# Nanobody mutations against an ArsR family regulator

A lone cysteine sits near the C-terminus of the target, a DNA-binding transcriptional regulator of the ArsR family from Pseudomonadota. It belongs to a site that mixes hydrophobic helix surfaces with several glutamates.

Target sequence: MSFDAQRSLTGRQVDEAAGMFSALADPQRLRLLILLAGREASVTELAEAQGEKLSTVSVRLKVLHAARLVGRRREGKSILYHLADDHVLALVASAVEHACENH

Starting nanobody: QVQLQESGGGLVQAGGSLRLSCAASGRTIRPLGMGWYRQAPGKEREFVATITITGRPYYADSVKGRFTISRDNAKNTVYLQMNSLKPEDTAVYYCAARQSFVPPEYVRAESSYDYWGQGTQVTVSS

Backbone model:
Amino acid sequence: MSFDAQRSLTGRQVDEAAGMFSALADPQRLRLLILLAGREASVTELAEAQGEKLSTVSVRLKVLHAARLVGRRREGKSILYHLADDHVLALVASAVEHACENH
Amino acid sequence: QVQLQESGGGLVQAGGSLRLSCAASGRTIRPLGMGWYRQAPGKEREFVATITITGRPYYADSVKGRFTISRDNAKNTVYLQMNSLKPEDTAVYYCAARQSFVPPEYVRAESSYDYWGQGTQVTVSS
Repeated sequence: MSFDAQRSLTGRQVDEAAGMFSALADPQRLRLLILLAGREASVTELAEAQGEKLSTVSVRLKVLHAARLVGRRREGKSILYHLADDHVLALVASAVEHACENH
Repeated sequence: QVQLQESGGGLVQAGGSLRLSCAASGRTIRPLGMGWYRQAPGKEREFVATITITGRPYYADSVKGRFTISRDNAKNTVYLQMNSLKPEDTAVYYCAARQSFVPPEYVRAESSYDYWGQGTQVTVSS
């Protein structure tokens, strides 16, 4: 195997990618990412969409934020969550489209 | 809110070509699907084409091979290249956008789209 260390992913980079997939593995966290793919949203809006308590959704968002899957910005008195970047959008969109294909 | 602005409509001879554009504007939210519907006088609005955020296109059977949908995600703009136009293609063409993922069987459904443009007239003369 040609493990050119200058061309290969590091163990840390692989571990970081695995952490992102682990954060996605929960259907309720994935539903939050799906909602955020189309628009920014506050915790209140996300909690209403999931039919869950604010505290429950906040915990899910903390996990996603720690995995660098979401970011947030202040708008007036509100905190709005959004997908971290276009790479996360592509990841979520590809996974959802693949899951919806008939084989 | 997302606002949609169509352009590129007009009068063209049968066999000719037109390119429609639709730019989505608003907050930083990106439409997850954008597409085109059309309505001829006295008829119900019908699906023409749609394209997903990943670039996967879907077409009505009546336009396959003649129309090509594409999008520029950086500009939040969808395009419809219409070739080999026929008088039957005469209609008001509406741009539509959605902010939700939907299963493939629903990408053609009008109810899957949250925002609609004002429409642009395409007229194909004999």

All structures and effects on binding here are computed, not measured. Numbering runs sequentially along each chain, without an antibody scheme. Every mutation is in the binder, and each mutant is compared with the baseline, the best design so far.

## Mutations to Val29 and Glu104

Q: Does valine in place of Ile29, with glutamate in place of Pro104, tend to improve or spoil predicted binding?

A: It tends to improve it, and this mutant becomes the baseline. In CDR3, Pro104 rests against target Cys100, whereas Glu104 hydrogen-bonds to it backbone to backbone, something proline's nitrogen cannot do. Glu104 also touches target Glu101 and bonds to the Asn102 backbone. In CDR1, Val29 loses steady contact with target Gly38 and Arg39. Glu104 seems the likelier contributor, but neither mutation is tested alone.

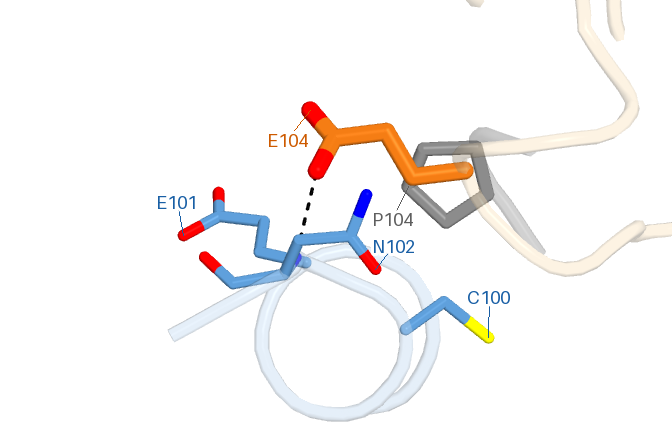
Glutamate in place of Pro104 beside target Cys100, Glu101 and Asn102, with the old side chain gray, the new one orange and target residues blue. Dashes in these pictures mark polar contacts in a single prediction; the text goes by what most predictions agree on, which may be fewer bonds.

## Mutations to Asn32 and Met104

Q: Does predicted binding survive asparagine in place of Leu32 and methionine in place of Glu104 intact?

A: No, it weakens greatly, and the binder cannot be placed reliably. Leu32 in CDR1 covers target Ala37 and Gly38, a surface that may suit a polar amide poorly, though losing Glu104 could also matter.

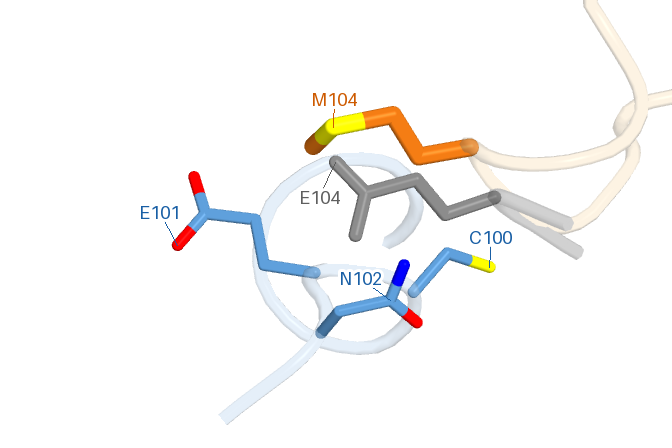
Methionine in place of Glu104, with target Cys100, Glu101 and Asn102.

## Mutations to Gly28 and Lys30

Q: Is glycine in place of Thr28, with lysine in place of Arg30, a predicted gain, loss or neutral change?

A: Neutral, so the baseline stays. Thr28 leans on target Glu40, which glycine only grazes. Lys30 keeps arginine's contact with target Leu89 but lacks its salt bridge to Asp86, suggesting that this bridge is dispensable.

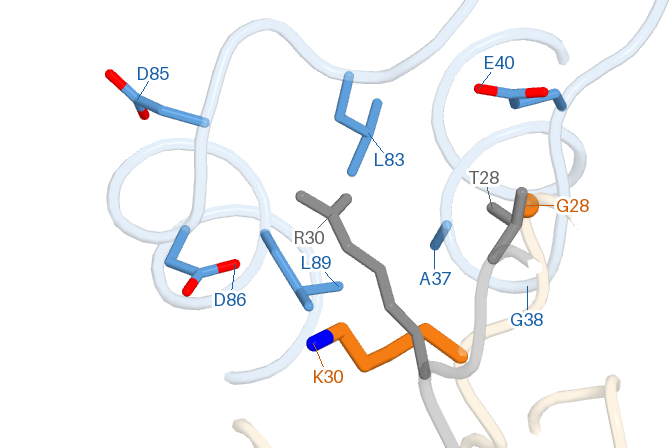
Glycine in place of Thr28 and lysine in place of Arg30, with target Glu40, Asp86 and Leu89.

## Mutations to Ile101 and Trp104

Q: Compared with the baseline, do isoleucine in place of Phe101 and tryptophan in place of Glu104 improve predicted binding?

A: No, it declines sharply, leaving no dependable model of the complex. The ring of binder Phe101 lies across target Ile34, Ala37, Ala93, Val96 and Glu97. Isoleucine may underfill this mostly hydrophobic patch, but the bulky tryptophan could share the blame.

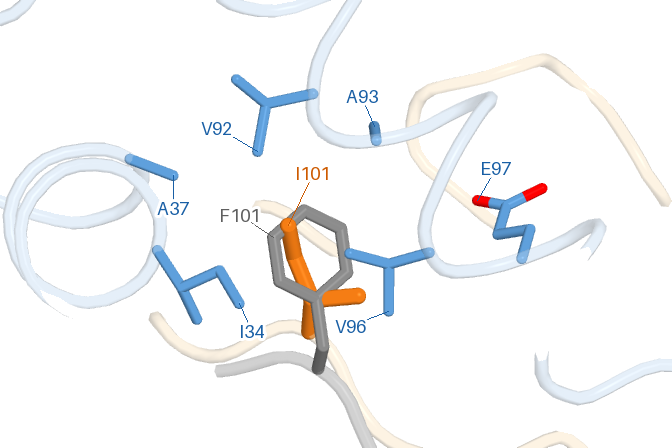
Isoleucine in place of Phe101, with target Ile34, Ala37, Ala93 and Val96.

## Mutation to Ser28

Q: Is serine in place of Thr28 expected to improve or spoil binding?

A: It seems to do neither, and Thr28 stays. Serine keeps the contact with target Glu40 and hydrogen-bonds to it, so threonine's methyl group appears to add little.

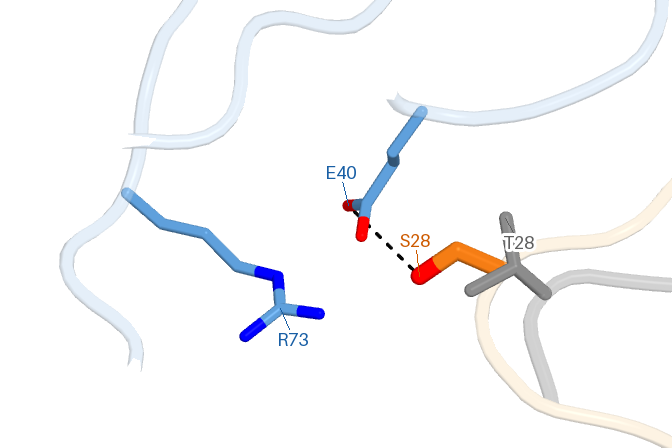
Serine in place of Thr28, with target Glu40 and Arg73.

## Mutation to Lys54

Q: Does modelled binding stay intact with lysine in place of Thr54?

A: No, it weakens. Both CDR2 residues touch target Ala93 and Glu97, but lysine trades threonine's hydrogen bond to Glu97 for one to target Ser94. Despite its charge it forms no salt bridge, perhaps because it is too long for this spot.

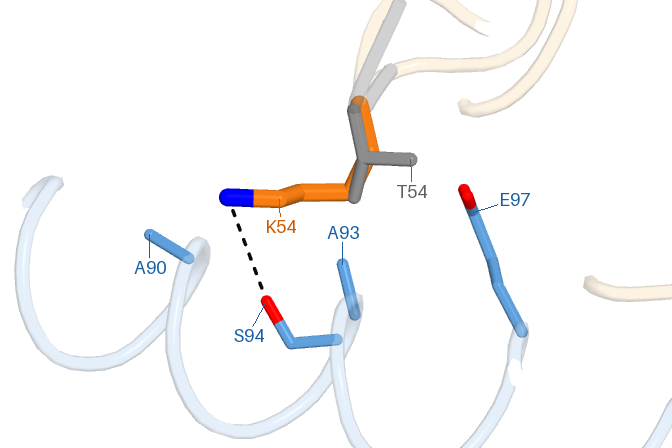
Lysine in place of Thr54, with target Ala93, Ser94 and Glu97.

## Mutation to Arg28

Q: Does arginine in place of Thr28 count as a gain, a loss or neutral for predicted binding?

A: A gain, and it joins the baseline. Where threonine simply touches target Glu40, arginine bonds to that residue's backbone, lies against Leu80 and forms a salt bridge with Glu45. Its reach and charge apparently outweigh the nearby positive charge of target Arg39. Meanwhile, binder Arg30 exchanges its bridge to target Asp86 for a hydrogen bond to the Ala37 backbone.

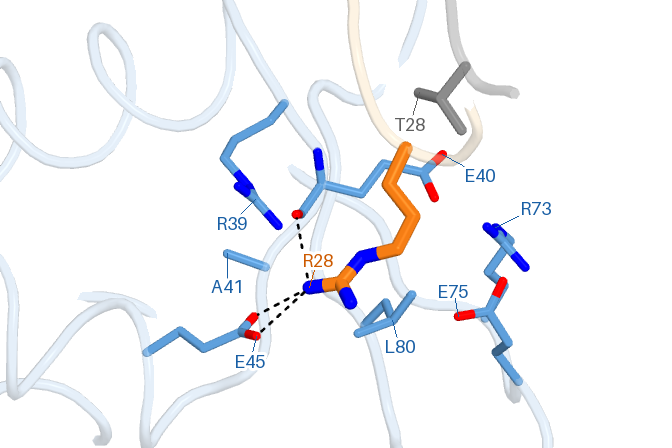
Arginine in place of Thr28, with target Arg39, Glu40, Glu45 and Leu80.

## Mutations to Gly28 and Ser52

Q: Is computed binding better than the baseline's with glycine in place of Arg28 and serine in place of Thr52?

A: No, it is far worse. Gly28 keeps a backbone bond to target Glu40 but gives up Glu45 and Leu80, and binder Arg30 switches back to target Asp86. In CDR2, Ser52 retains threonine's hydrogen bond to target Glu97 without its packing. Either loss could contribute.

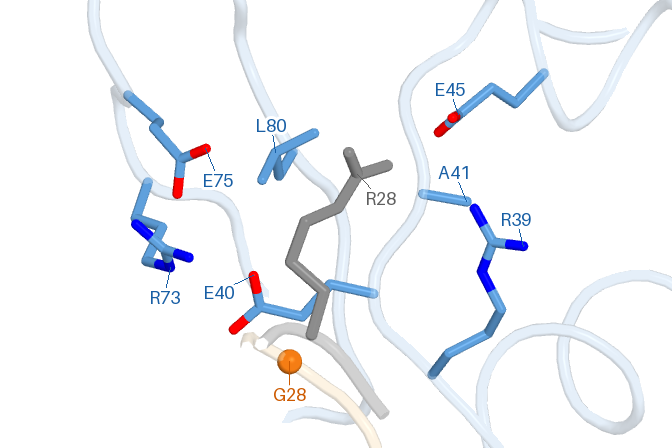
Glycine in place of Arg28, with target Glu40, Glu45 and Leu80.

## Mutations to Ile29 and Asn99

Q: Do isoleucine in place of Val29 and asparagine in place of Gln99 tend to help or harm predicted binding?

A: They tend to help, and both are carried forward. The restored Ile29 settles against target Arg39, which valine hardly reaches. In CDR3, the shorter Asn99 keeps glutamine's hydrogen bond to the target's Gly38 backbone and also nestles against that residue. A closer fit at either position may be responsible.

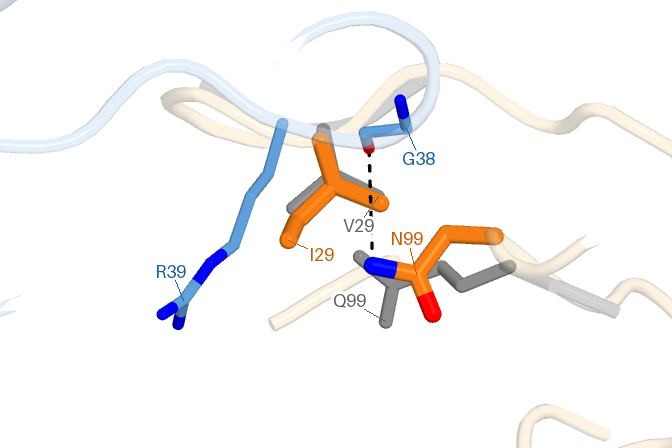
Isoleucine in place of Val29 and asparagine in place of Gln99, with target Gly38 and Arg39.

## Mutations to Lys28 and Asn32

Q: Does predicted binding withstand lysine in place of Arg28 and asparagine in place of Leu32?

A: No, it weakens severely, and no convincing arrangement emerges. In the baseline, Arg28 now bridges both Glu45 and Glu75 of the target. Lysine keeps the charge but lacks the broad guanidinium group. Asn32 again accompanies a large loss, however, so lysine's own effect is unknown.

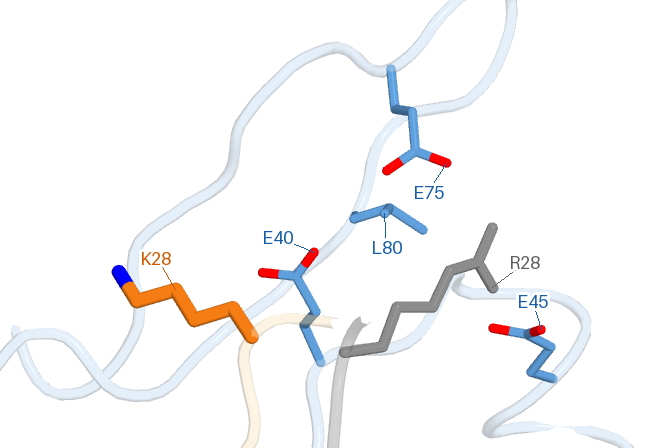
Lysine in place of Arg28, with target Glu40, Glu45, Glu75 and Leu80.

## Mutation to Asn54

Q: Gain, loss or neutral: what is predicted for asparagine in place of Thr54?

A: A loss. Asparagine still touches target Ala93 and hydrogen-bonds to Glu97, but neither it nor binder Thr52 now packs against Glu97. Binder Glu104 also loses contact with target Glu101. Since lysine fares worse here too, threonine's compact, branched shape probably matters.

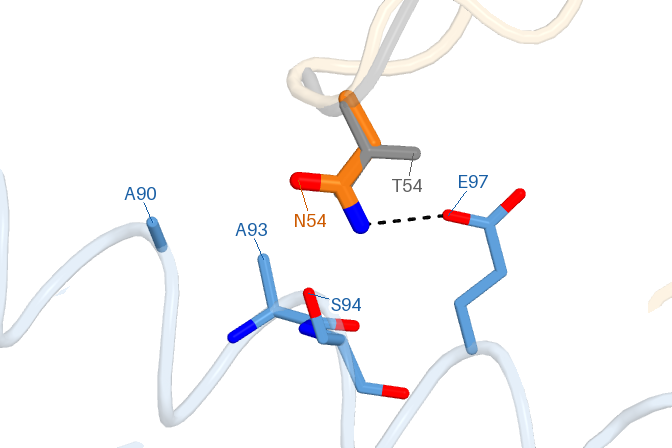
Asparagine in place of Thr54, with target Ala93 and Glu97.

## Mutations to Tyr99 and Asn104

Q: Do tyrosine in place of Asn99 and asparagine in place of Glu104 improve on the baseline's predicted binding?

A: No, it declines steeply. Tyr99 loses the hydrogen bond to target Gly38, possibly because its ring is too large to tuck in. Asn104 still bonds to target Cys100 but lacks glutamate's contacts with Glu101 and Asn102. The two effects cannot be separated.

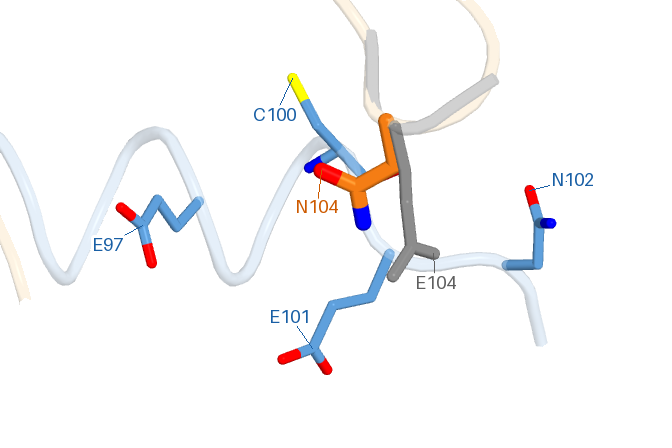
Asparagine in place of Glu104, with target Cys100, Glu101 and Asn102.

## Mutation to Ser28 from arginine

Q: Does serine in place of Arg28 tend to improve or spoil modelled binding?

A: It spoils it badly, and the binder's placement becomes uncertain. This single mutation isolates the value of Arg28, whose salt bridges to target Glu45 and Glu75 serine cannot make. The contacts do not explain why an earlier baseline accommodates serine while this one loses its defined placement.

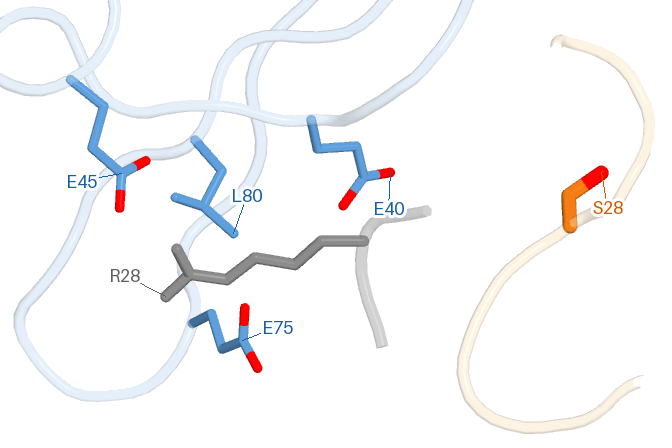
Serine in place of Arg28, laid onto the earlier design's pose, with target Glu40, Glu45, Glu75 and Leu80.

## Mutations to Asp30 and Phe104

Q: Is binding expected to survive aspartate in place of Arg30 and phenylalanine in place of Glu104 intact?

A: No, it weakens greatly. Arg30 bonds to the target backbone at Ala37 and Gly38 and touches Leu89, while aspartate, short and perhaps repelled by target Asp86, makes no lasting contact. Binder Asn99 also loses its bond to Gly38. Phe104 keeps target Cys100 and Glu101 but drops the Asn102 bond, so both mutations may count.

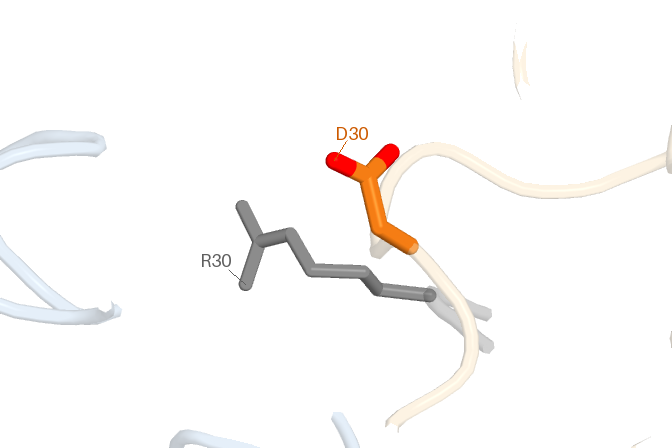
Aspartate in place of Arg30, with the old binder laid onto the new pose and no target residue close enough to draw.

## Mutations to Lys29 and Val103

Q: Which label fits predicted binding with lysine in place of Ile29 and valine in place of Pro103: gain, loss or neutral?

A: Neutral, and neither is kept. Lys29 only skims target Gly38 and Arg39, giving up isoleucine's packing, while Val103, like proline, merely brushes target Cys100. Both positions seem peripheral.

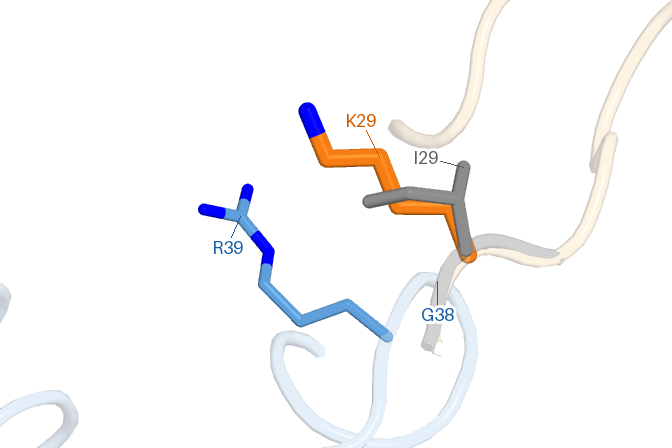
Lysine in place of Ile29, with target Gly38 and Arg39.

## Mutations to Tyr56 and Glu99

Q: Against the baseline, does predicted binding improve with tyrosine in place of Arg56 and glutamate in place of Asn99?

A: No, it falls a long way. Arg56 in CDR2 forms a salt bridge with target Glu101, whereas tyrosine finds no steady partner. Glu99 loses the bond to the target's Gly38 backbone, plausibly because a carboxylate cannot donate a hydrogen bond as an amide can. Neither mutation is tested alone.

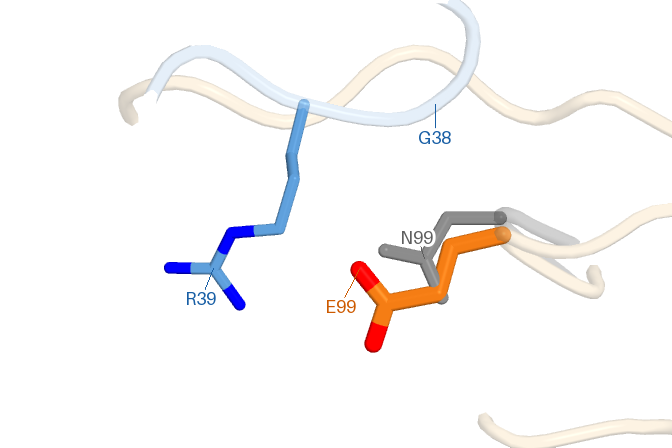
Glutamate in place of Asn99, with target Gly38 and Arg39.

## What this target wants from a binder

The best design overall has arginine in place of Thr28, asparagine in place of Gln99 and glutamate in place of Pro104. It is predicted to bind far better than the starting nanobody.

Final sequence: QVQLQESGGGLVQAGGSLRLSCAASGRRIRPLGMGWYRQAPGKEREFVATITITGRPYYADSVKGRFTISRDNAKNTVYLQMNSLKPEDTAVYYCAARNSFVPEEYVRAESSYDYWGQGTQVTVSS

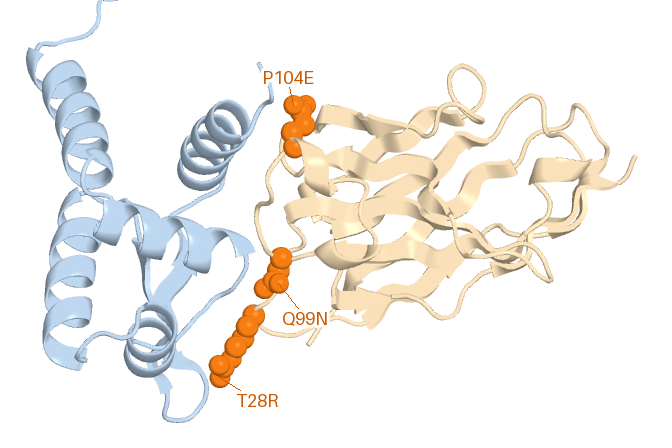
The whole final complex, with the target pale blue, the binder pale orange, and the binder's changed side chains, Arg28, Asn99 and Glu104, as orange spheres.

The predictions most clearly favor arginine at binder position 28, reaching target Glu45 and Glu75, and a compact threonine at 54, against target Ala93 and Glu97. Single mutations support both.

With less certainty, because the mutations come in pairs, they favor hydrophobic Leu32 and Phe101 over the patch around target Ala37, Arg30 and a small amide at 99 along the target backbone near Gly38, and Thr52 against target Glu97. They also favor Arg56 opposite target Glu101, and Glu104 bonding to the target backbone at Cys100 and Asn102. Binder positions 29 and 103 appear more forgiving.

The changes to avoid, by these predictions, are shortening Arg28, enlarging Thr54 and, more tentatively, making position 32 polar, removing the ring at 101 or the positive charge at 30 or 56, or putting a bulky or acidic side chain at 99.